# Reworking a minibinder's interface with GldH

The target is the gliding motility lipoprotein GldH from Bacteroides, in a sequence that may be just one domain of it.

Target sequence: MISKLRNSIIITLSTLFLFSCENGSVYHSFKHVNPKGWSKHDTLSFEIGLKETAYRYNIRAQIRNLSSYAYQDLYLCIKSNIPDSTIWQTDTIKFQLINKEGEIIGKGWGDLYELSVPYRENILVKPGKYTIKISHEMKDNYLKGINDVGIKVE

Starting binder, 81 residues: MEFKVKIDNFNEQEDGVYAFYFFVAYKDEDGDYHYEYAYAEAKLNDDGSIDFKPLENKELAKKFEDELKKEAKEFIKEFEQ

The two are predicted to dock like this:
Amino acid sequence: MISKLRNSIIITLSTLFLFSCENGSVYHSFKHVNPKGWSKHDTLSFEIGLKETAYRYNIRAQIRNLSSYAYQDLYLCIKSNIPDSTIWQTDTIKFQLINKEGEIIGKGWGDLYELSVPYRENILVKPGKYTIKISHEMKDNYLKGINDVGIKVE
Amino acid sequence: MEFKVKIDNFNEQEDGVYAFYFFVAYKDEDGDYHYEYAYAEAKLNDDGSIDFKPLENKELAKKFEDELKKEAKEFIKEFEQ
Repeated sequence: MISKLRNSIIITLSTLFLFSCENGSVYHSFKHVNPKGWSKHDTLSFEIGLKETAYRYNIRAQIRNLSSYAYQDLYLCIKSNIPDSTIWQTDTIKFQLINKEGEIIGKGWGDLYELSVPYRENILVKPGKYTIKISHEMKDNYLKGINDVGIKVE
Repeated sequence: MEFKVKIDNFNEQEDGVYAFYFFVAYKDEDGDYHYEYAYAEAKLNDDGSIDFKPLENKELAKKFEDELKKEAKEFIKEFEQ
């Protein structure tokens, strides 16, 4: 029932734990890409509005891949202006989607697998509007086997 | 039928209306897997009923209407607590 993860802190108060649902994140979005070919030039844009007081967040990047994905790794280019909306940063993130034994690492249903990795941890962010842009950094002009790309702020 | 429904995105609109983007995974009668998306608005009324208005991929939304309504209702209850 309880999907997390939300830390051991809530174990003693079941009523407080009822407020910590699977949607305990303040932002959660997946965007669909064409699994027959995600263009290298297709940049996904995630607009994140934070309306509370300044708070510490964890941000995770998420992938849904098909079992047909051909590589062990996926490299993403992530550009964002979080935590300072006036400053853009560019990062490369590596997802290990398939291990050396050929086993798919993500959590599967059918032939689709979902994996989440850290992008930012424990960052202090003021209220405001922020943008995260994601594209792939594989050699392929059209990358096969990726179905969805997501961002979760919690 | 084997299926899974998730809310992949939501927006709170005015007057207690939510717009939901649903991810729907299912296995058809031939054993083939499908991964589709539906977009719908939902409102949880005071009497516990849910108004549900499919906006995109209406055939999928009709096929899984009970499941999408249940997911939306559970989400709204938890979000508004």

Every structure and every outcome below is computed by a model; none of it has been measured in an experiment.

## Y33 and Y35 on the third strand

Against the target, the Y33→F, Y35→R variant is predicted to perform far worse than the best design so far, which here is the starting design. Both residues sit on the binder's strand 3. In the starting design, Y33 lies against the target's W109 and G110. Y35 does more: it touches W109, D111 and L112, and its side chain hydrogen-bonds to D111 and to the backbone of D111 and L112. The variant's modelled pose is too uncertain to read new contacts from. Arginine is not aromatic, so it probably can't replace what Y35 does beside W109, but the pair doesn't show how much Y33→F contributes. The starting design stays in place.

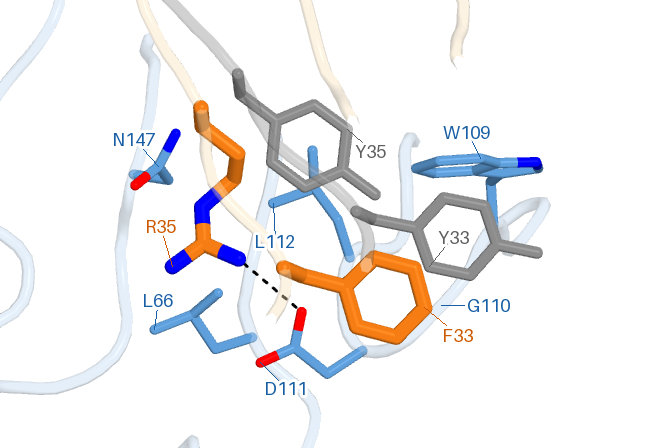
Close-up of Y33→F and Y35→R with the target's L66, W109, G110, D111, L112 and N147; the old side chains are gray, the new ones orange and the target's residues blue. Only one of the repeated predictions is pictured each time, with dashes for its possible hydrogen bonds; a bond that most other predictions lack is treated as absent in the text.

## The first strand, from F3 to F10

Under D8→E and N9→H, the interface with the target is predicted to become much weaker. These neighbors are on the binder's strand 1. D8 pairs backbone to backbone with the target's F30, rests against it, and forms a salt bridge with the target's R64, though it also sits near the like-charged D148. N9 only grazes H28 and S29. Again the new pose can't be trusted in detail. Glutamate keeps the negative charge but is longer, so the D8 site may be sensitive to size; with N9→H alongside, that remains a guess. Neither replacement is kept.

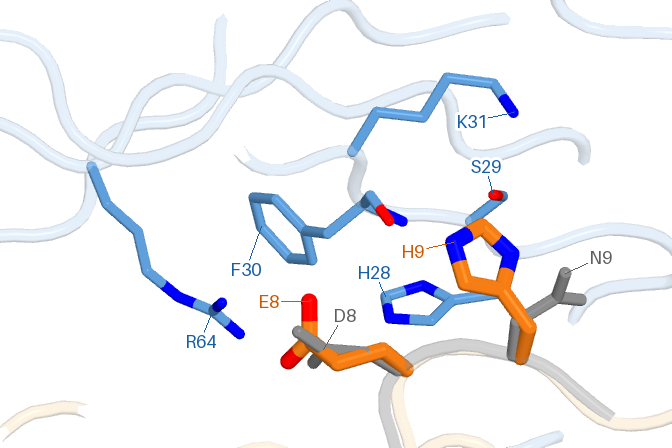
Close-up of D8→E and N9→H, with the variant laid onto the earlier design's pose, beside the target's H28, S29, F30, K31 and R64.

N9→G with L60→A is likely a large setback. Position 9 is the strand 1 site that lightly meets the target's H28 and S29, while L60 is on the binder's helix and has no lasting contact with the target. Glycine takes away the side chain at position 9, and alanine shortens the one at 60. Contacts this small don't explain so large a drop, and the variant's pose is too uncertain to help. The two replacements can't be told apart, and the starting design remains the reference.

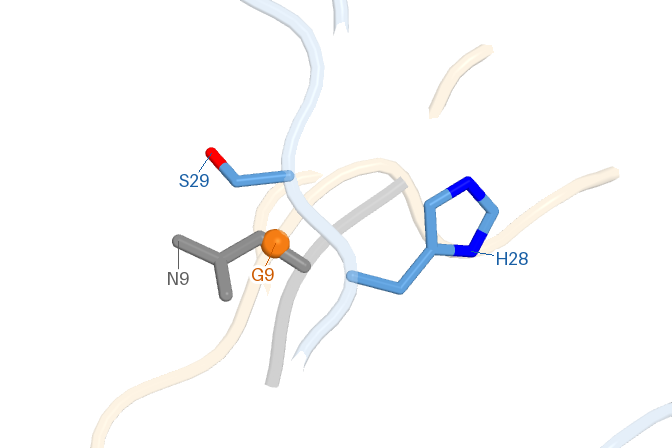
Close-up of N9→G with the target's H28 and S29.

Against the target, the F3→Y, Q81→K variant is predicted to perform on par with the best design so far. F3, at the start of strand 1, brushes the target's W109, and Y3 does the same. Q81, in the loop at the binder's end, has no steady contact before or after. The pose moves somewhat, but both side chains are marginal to the interface, which probably explains the flat result. Neither is carried forward.

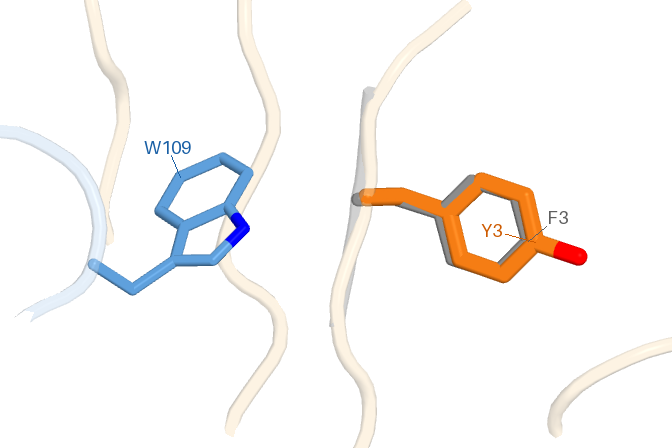
Close-up of F3→Y with the target's W109.

Under N9→E, the interface with the target is predicted to become stronger. Where N9 only skimmed H28 and S29, E9 hydrogen-bonds to the target's S29 and sits firmly against it. The pose shifts too, and the neighboring F10 now lies against the target's Y27 and H28. A charged, polar side chain plausibly suits the polar S29 better than the shorter asparagine did. This variant becomes the best design so far, so E9 is present in what follows unless it is itself replaced.

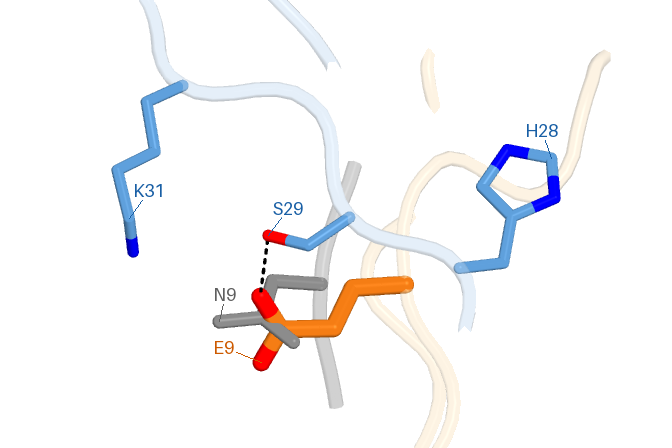
Close-up of N9→E with the target's H28, S29 and K31.

F10→L is likely a setback. F10, next along strand 1, makes contact with the target's V26, Y27 and H28. Leucine keeps only a light touch on H28, and the pose shifts. Both side chains are hydrophobic, so greasiness alone doesn't seem to be enough; the larger aromatic ring is probably what this patch prefers. F10 stays.

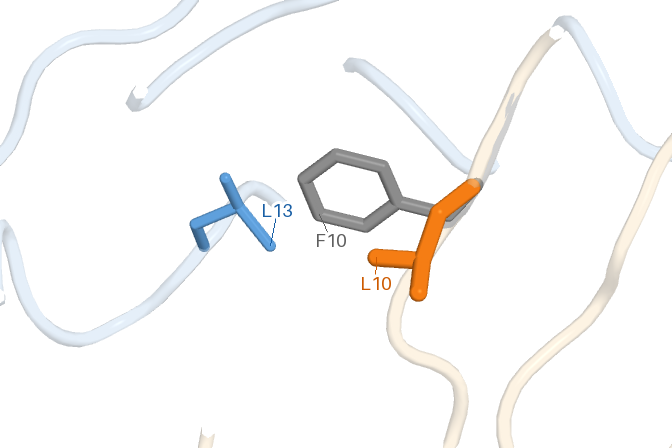
Close-up of F10→L, with the old binder laid onto the new pose, beside the target's L13.

Against the target, the E9→K, E71→K variant is predicted to perform worse than the best design so far. K9 still leans on the target's S29 but loses the hydrogen bond that E9 made. E71, on the helix, has no steady contact with the target in either form. Elsewhere, F10 lets go of Y27 while Y37 gains a contact with D148. The lost hydrogen bond is a plausible cause, though with two replacements made together this variant can't prove it. Both are dropped.

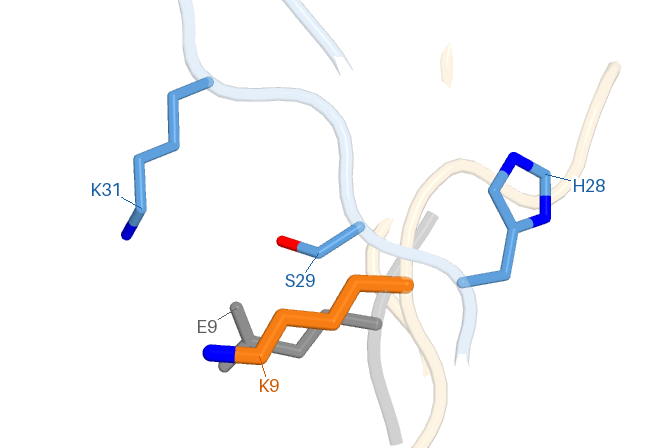
Close-up of E9→K with the target's H28, S29 and K31.

## Around W109, S29 and the helix

Under K4→M and Y26→N, the interface with the target is predicted to become neither stronger nor weaker. K4 on strand 1 lies against the target's W109, and M4 does too. Y26 on strand 2 only grazes W109, and so does N26. With both contacts preserved in kind, an even result is unsurprising, though two opposing effects could also cancel. The best design so far keeps K4 and Y26.

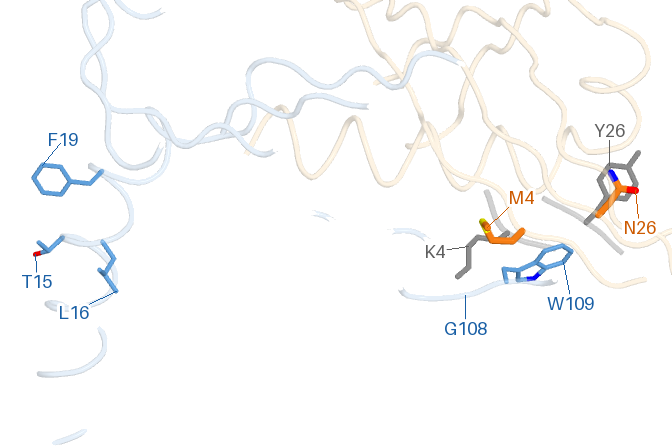
Close-up of K4→M and Y26→N with the target's T15, L16, F19, G108 and W109.

E71→K is likely a wash. This is the helix replacement from the earlier pair, now alone. Neither E71 nor K71 holds a steady contact with the target, and although the pose shifts, reversing the charge here probably matters little because the site is off the interface. That makes it an unlikely main cause of the earlier pair's decline. It is not carried forward.

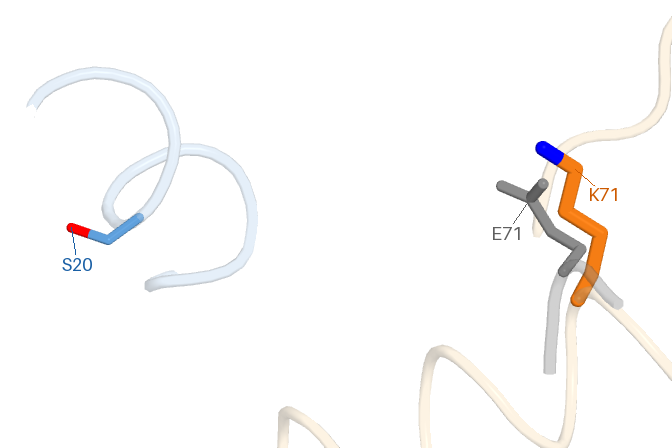
Close-up of E71→K with the target's S20.

Against the target, the E9→F variant is predicted to perform worse than the best design so far. E9's hydrogen bond to the target's S29 disappears, and F9 only skims H28 and S29. The pose shifts, and F10 loses its contacts with Y27 and H28. Phenylalanine can't form a side-chain hydrogen bond, so it is probably a poor match for S29. E9 stays.

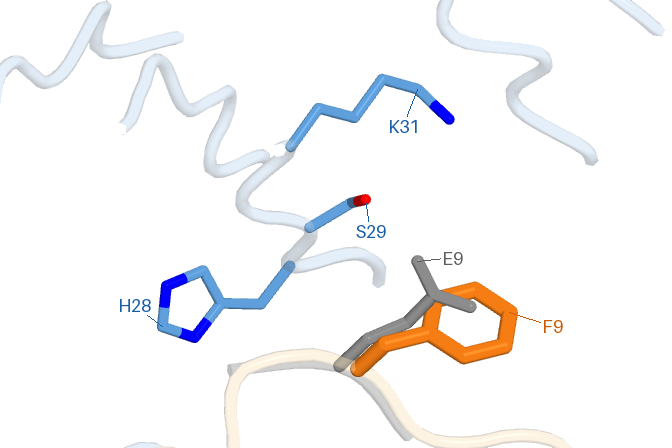
Close-up of E9→F with the target's H28, S29 and K31.

Under E2→R, the interface with the target is predicted to become neither stronger nor weaker. E2 is in the loop ahead of strand 1, and it grazes the target's W109 just as R2 does. Even a full reversal of charge seems to matter little where the contact is this slight. The best design so far keeps E2.

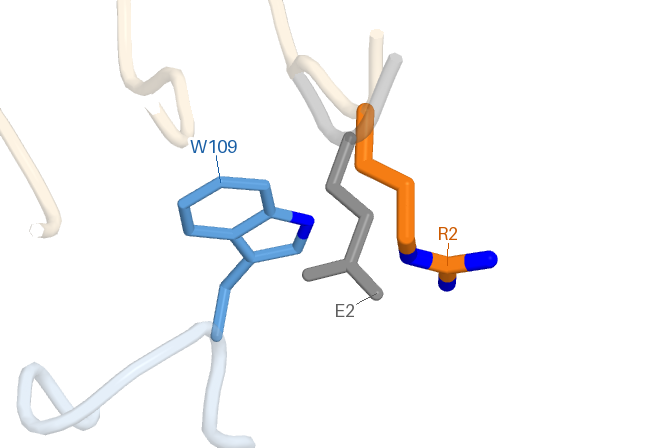
Close-up of E2→R with the target's W109.

F3→Y with E78→K is likely a wash. Y3 skims the target's W109 as F3 did. On the helix, E78 only brushes the target's N23, whereas K78 settles against it. Meanwhile F10 loses its contact with Y27. The gain at N23 and the loss at Y27 may offset each other, but that is only one reading. Neither replacement is kept.

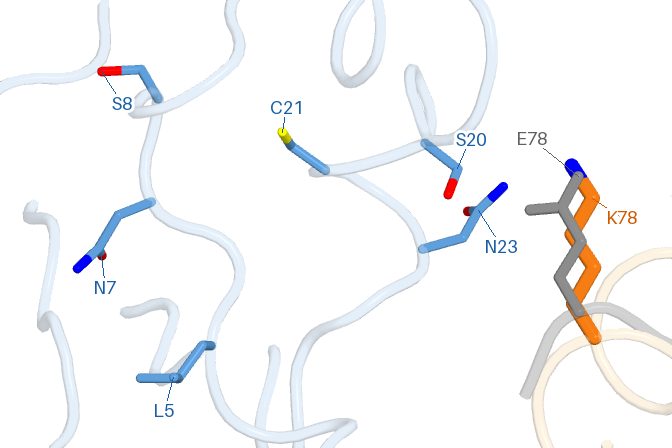
Close-up of E78→K with the target's L5, N7, S8, S20, C21 and N23.

## Across the sheet, from Y35 to D8 and back

Against the target, the Y35→I variant is predicted to perform far worse than the best design so far. Here position 35 changes alone. Y35 touches the target's W109, D111 and L112 and hydrogen-bonds to D111 and to the backbone of D111 and L112; I35 keeps only the contact with L112. The pose shifts, K4 comes away from W109, and Y37 loses its hydrogen bond to H32. Isoleucine has neither an aromatic ring nor a polar group, so it probably can't do either of tyrosine's jobs. Y35 stays.

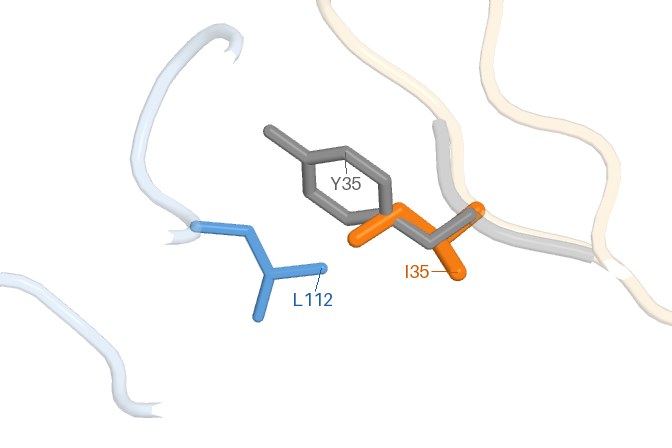
Close-up of Y35→I, with the old binder laid onto the new pose, beside the target's L112.

Under E9→K, the interface with the target is predicted to become weaker. This is the strand 1 half of the earlier lysine pair, tested alone. K9 still rests against the target's S29, but the hydrogen bond is gone and the new positive charge sits near the target's K31. Repulsion between like charges is a likely part of the cost. E9 stays.

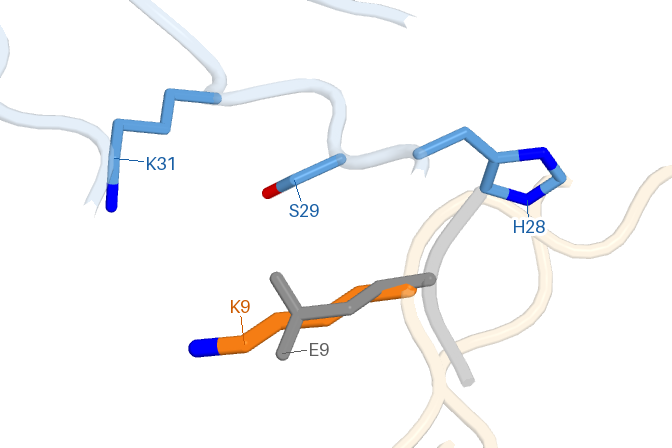
Close-up of E9→K with the target's H28, S29 and K31.

D8→L is likely a large setback. D8 has its salt bridge to the target's R64, along with the backbone pairing and contact with F30. Leucine carries no charge, so it can't form that salt bridge, which is probably central to the loss. The variant's pose is too uncertain to say what happens to the rest. D8 stays.

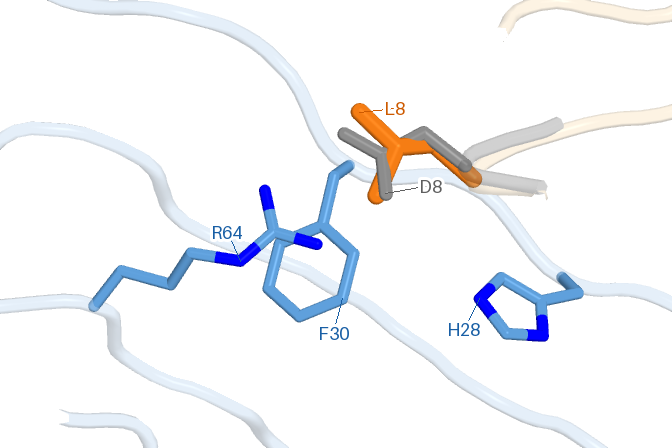
Close-up of D8→L, with the variant laid onto the earlier design's pose, beside the target's H28, F30 and R64.

Against the target, the A25→Y, Y37→T variant is predicted to perform far worse than the best design so far. On strand 2, A25 lies against the target's W109, and the bulkier Y25 reaches both W109 and L112. On strand 3, Y37 hydrogen-bonds to the target's H32, N147 and D148, while T37 has no steady contact at all. Y35 also loses its contact with W109 and its hydrogen bond to the L112 backbone. Threonine is probably too small to stand in for Y37, but crowding from Y25 could be to blame as well. Neither is kept.

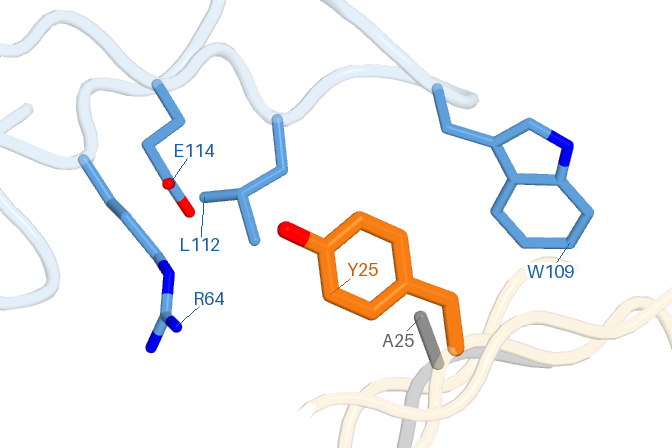
Close-up of A25→Y with the target's R64, W109, L112 and E114.

Under E78→V, the interface with the target is predicted to become neither stronger nor weaker. V78 rests against the target's N23, where E78 only brushed it, and the pose shifts. The extra contact seems to earn nothing, perhaps because a hydrophobic side chain gains little beside a polar asparagine. E78 stays.

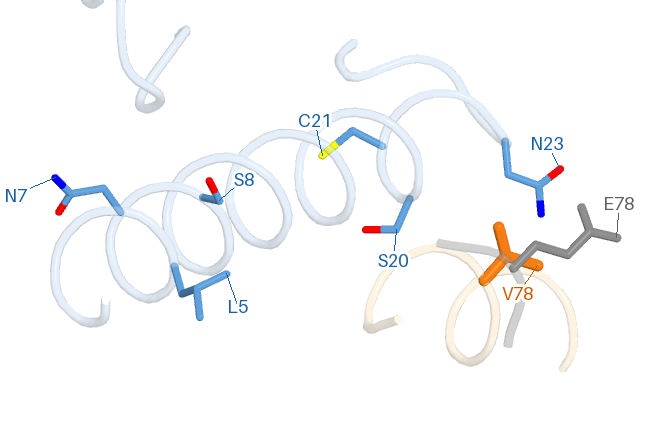
Close-up of E78→V with the target's L5, N7, S8, S20, C21 and N23.

Y26→I is likely a large setback. Y26 merely grazes the target's W109, and I26 has no steady contact. The wider changes are mixed: K6 and F23 gain contact with W109 and Y33 gains D111, but Y33 leaves W109, Y35 loses its hydrogen bond to the L112 backbone, and Y37 loses the one to N147. The damage probably comes less from Y26's own contact than from those lost polar contacts. Y26 stays.

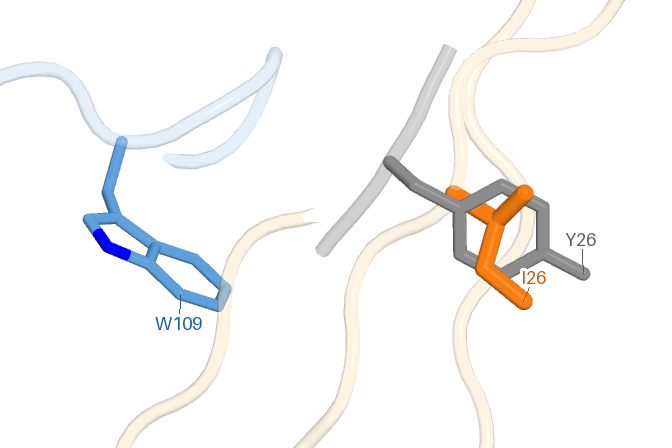
Close-up of Y26→I with the target's W109.

Against the target, the K4→M, Y33→N variant is predicted to perform better than the best design so far. M4 lies against the target's W109 as K4 did. N33 keeps its contact with W109 but gives up the one with G110, and the pose shifts. These contacts don't explain the gain. An uncharged methionine may suit the aromatic W109, yet K4→M was flat alongside Y26→N, so the credit can't be assigned to either replacement. Both are carried forward.

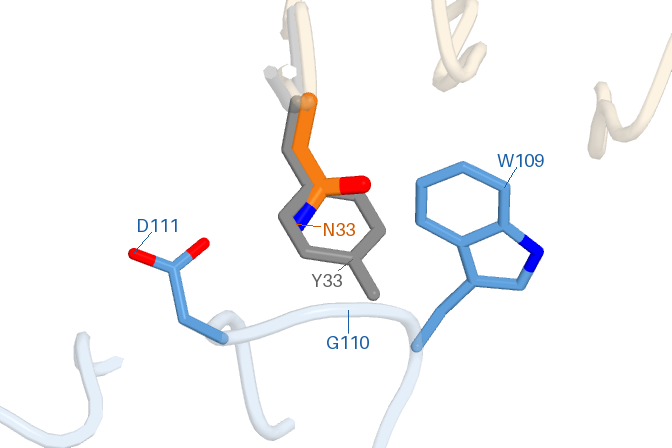
Close-up of Y33→N with the target's W109, G110 and D111.

## The final interface

The best design overall carries N9→E, K4→M and Y33→N, and is predicted to be far better than the starting design. Its modelled pose is a confident one. E9 keeps its hydrogen bond to the target's S29, F10 covers Y27 and H28, and E78 now hydrogen-bonds to N23.

Final binder: MEFMVKIDEFNEQEDGVYAFYFFVAYKDEDGDNHYEYAYAEAKLNDDGSIDFKPLENKELAKKFEDELKKEAKEFIKEFEQ

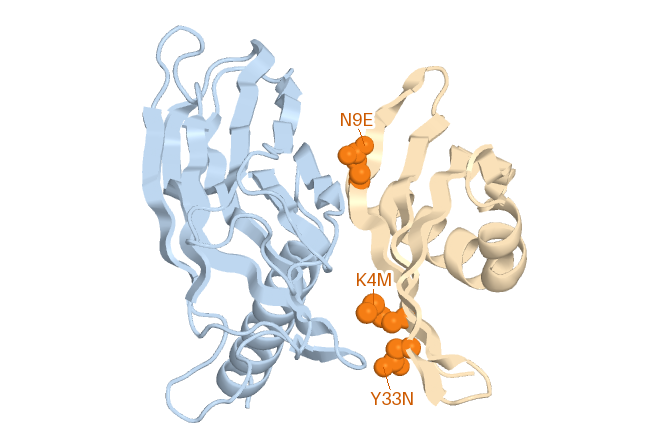
The whole final complex, with the target pale blue, the binder pale orange and the side chains that differ from the start shown as orange spheres.

## What this target wants from a binder

The predictions favor a tyrosine at position 35, with an aromatic ring for the target's W109 and polar reach to D111 and L112. Isoleucine alone fails badly there, and arginine does too, though in a pair. Y37 looks similarly valuable for its hydrogen bonds to H32, N147 and D148, but its only replacement came together with A25→Y.

On strand 1, they favor a negative charge at position 8, facing R64. Leucine is costly, and even glutamate did badly in company with N9→H. Position 9 favors glutamate, which hydrogen-bonds to S29; lysine and phenylalanine both give ground. Position 10 favors a phenylalanine over the smaller leucine, against Y27 and H28.

Around W109, methionine at 4 with asparagine at 33 is favored as a pair, with no verdict on either alone. Y26 is best left away from isoleucine, although asparagine was tolerated beside K4→M. K6, which forms a salt bridge with the target's E114, and F23, which lies against R64 and L112, were never replaced, so their importance is only suggested by their contacts.

Positions 2, 3, 71, 78 and 81 seem forgiving, and changes there bring little. What to avoid is losing the polar partners of D111, S29 and R64, placing a positive charge near K31, or counting on hydrophobic bulk to replace a hydrogen bond.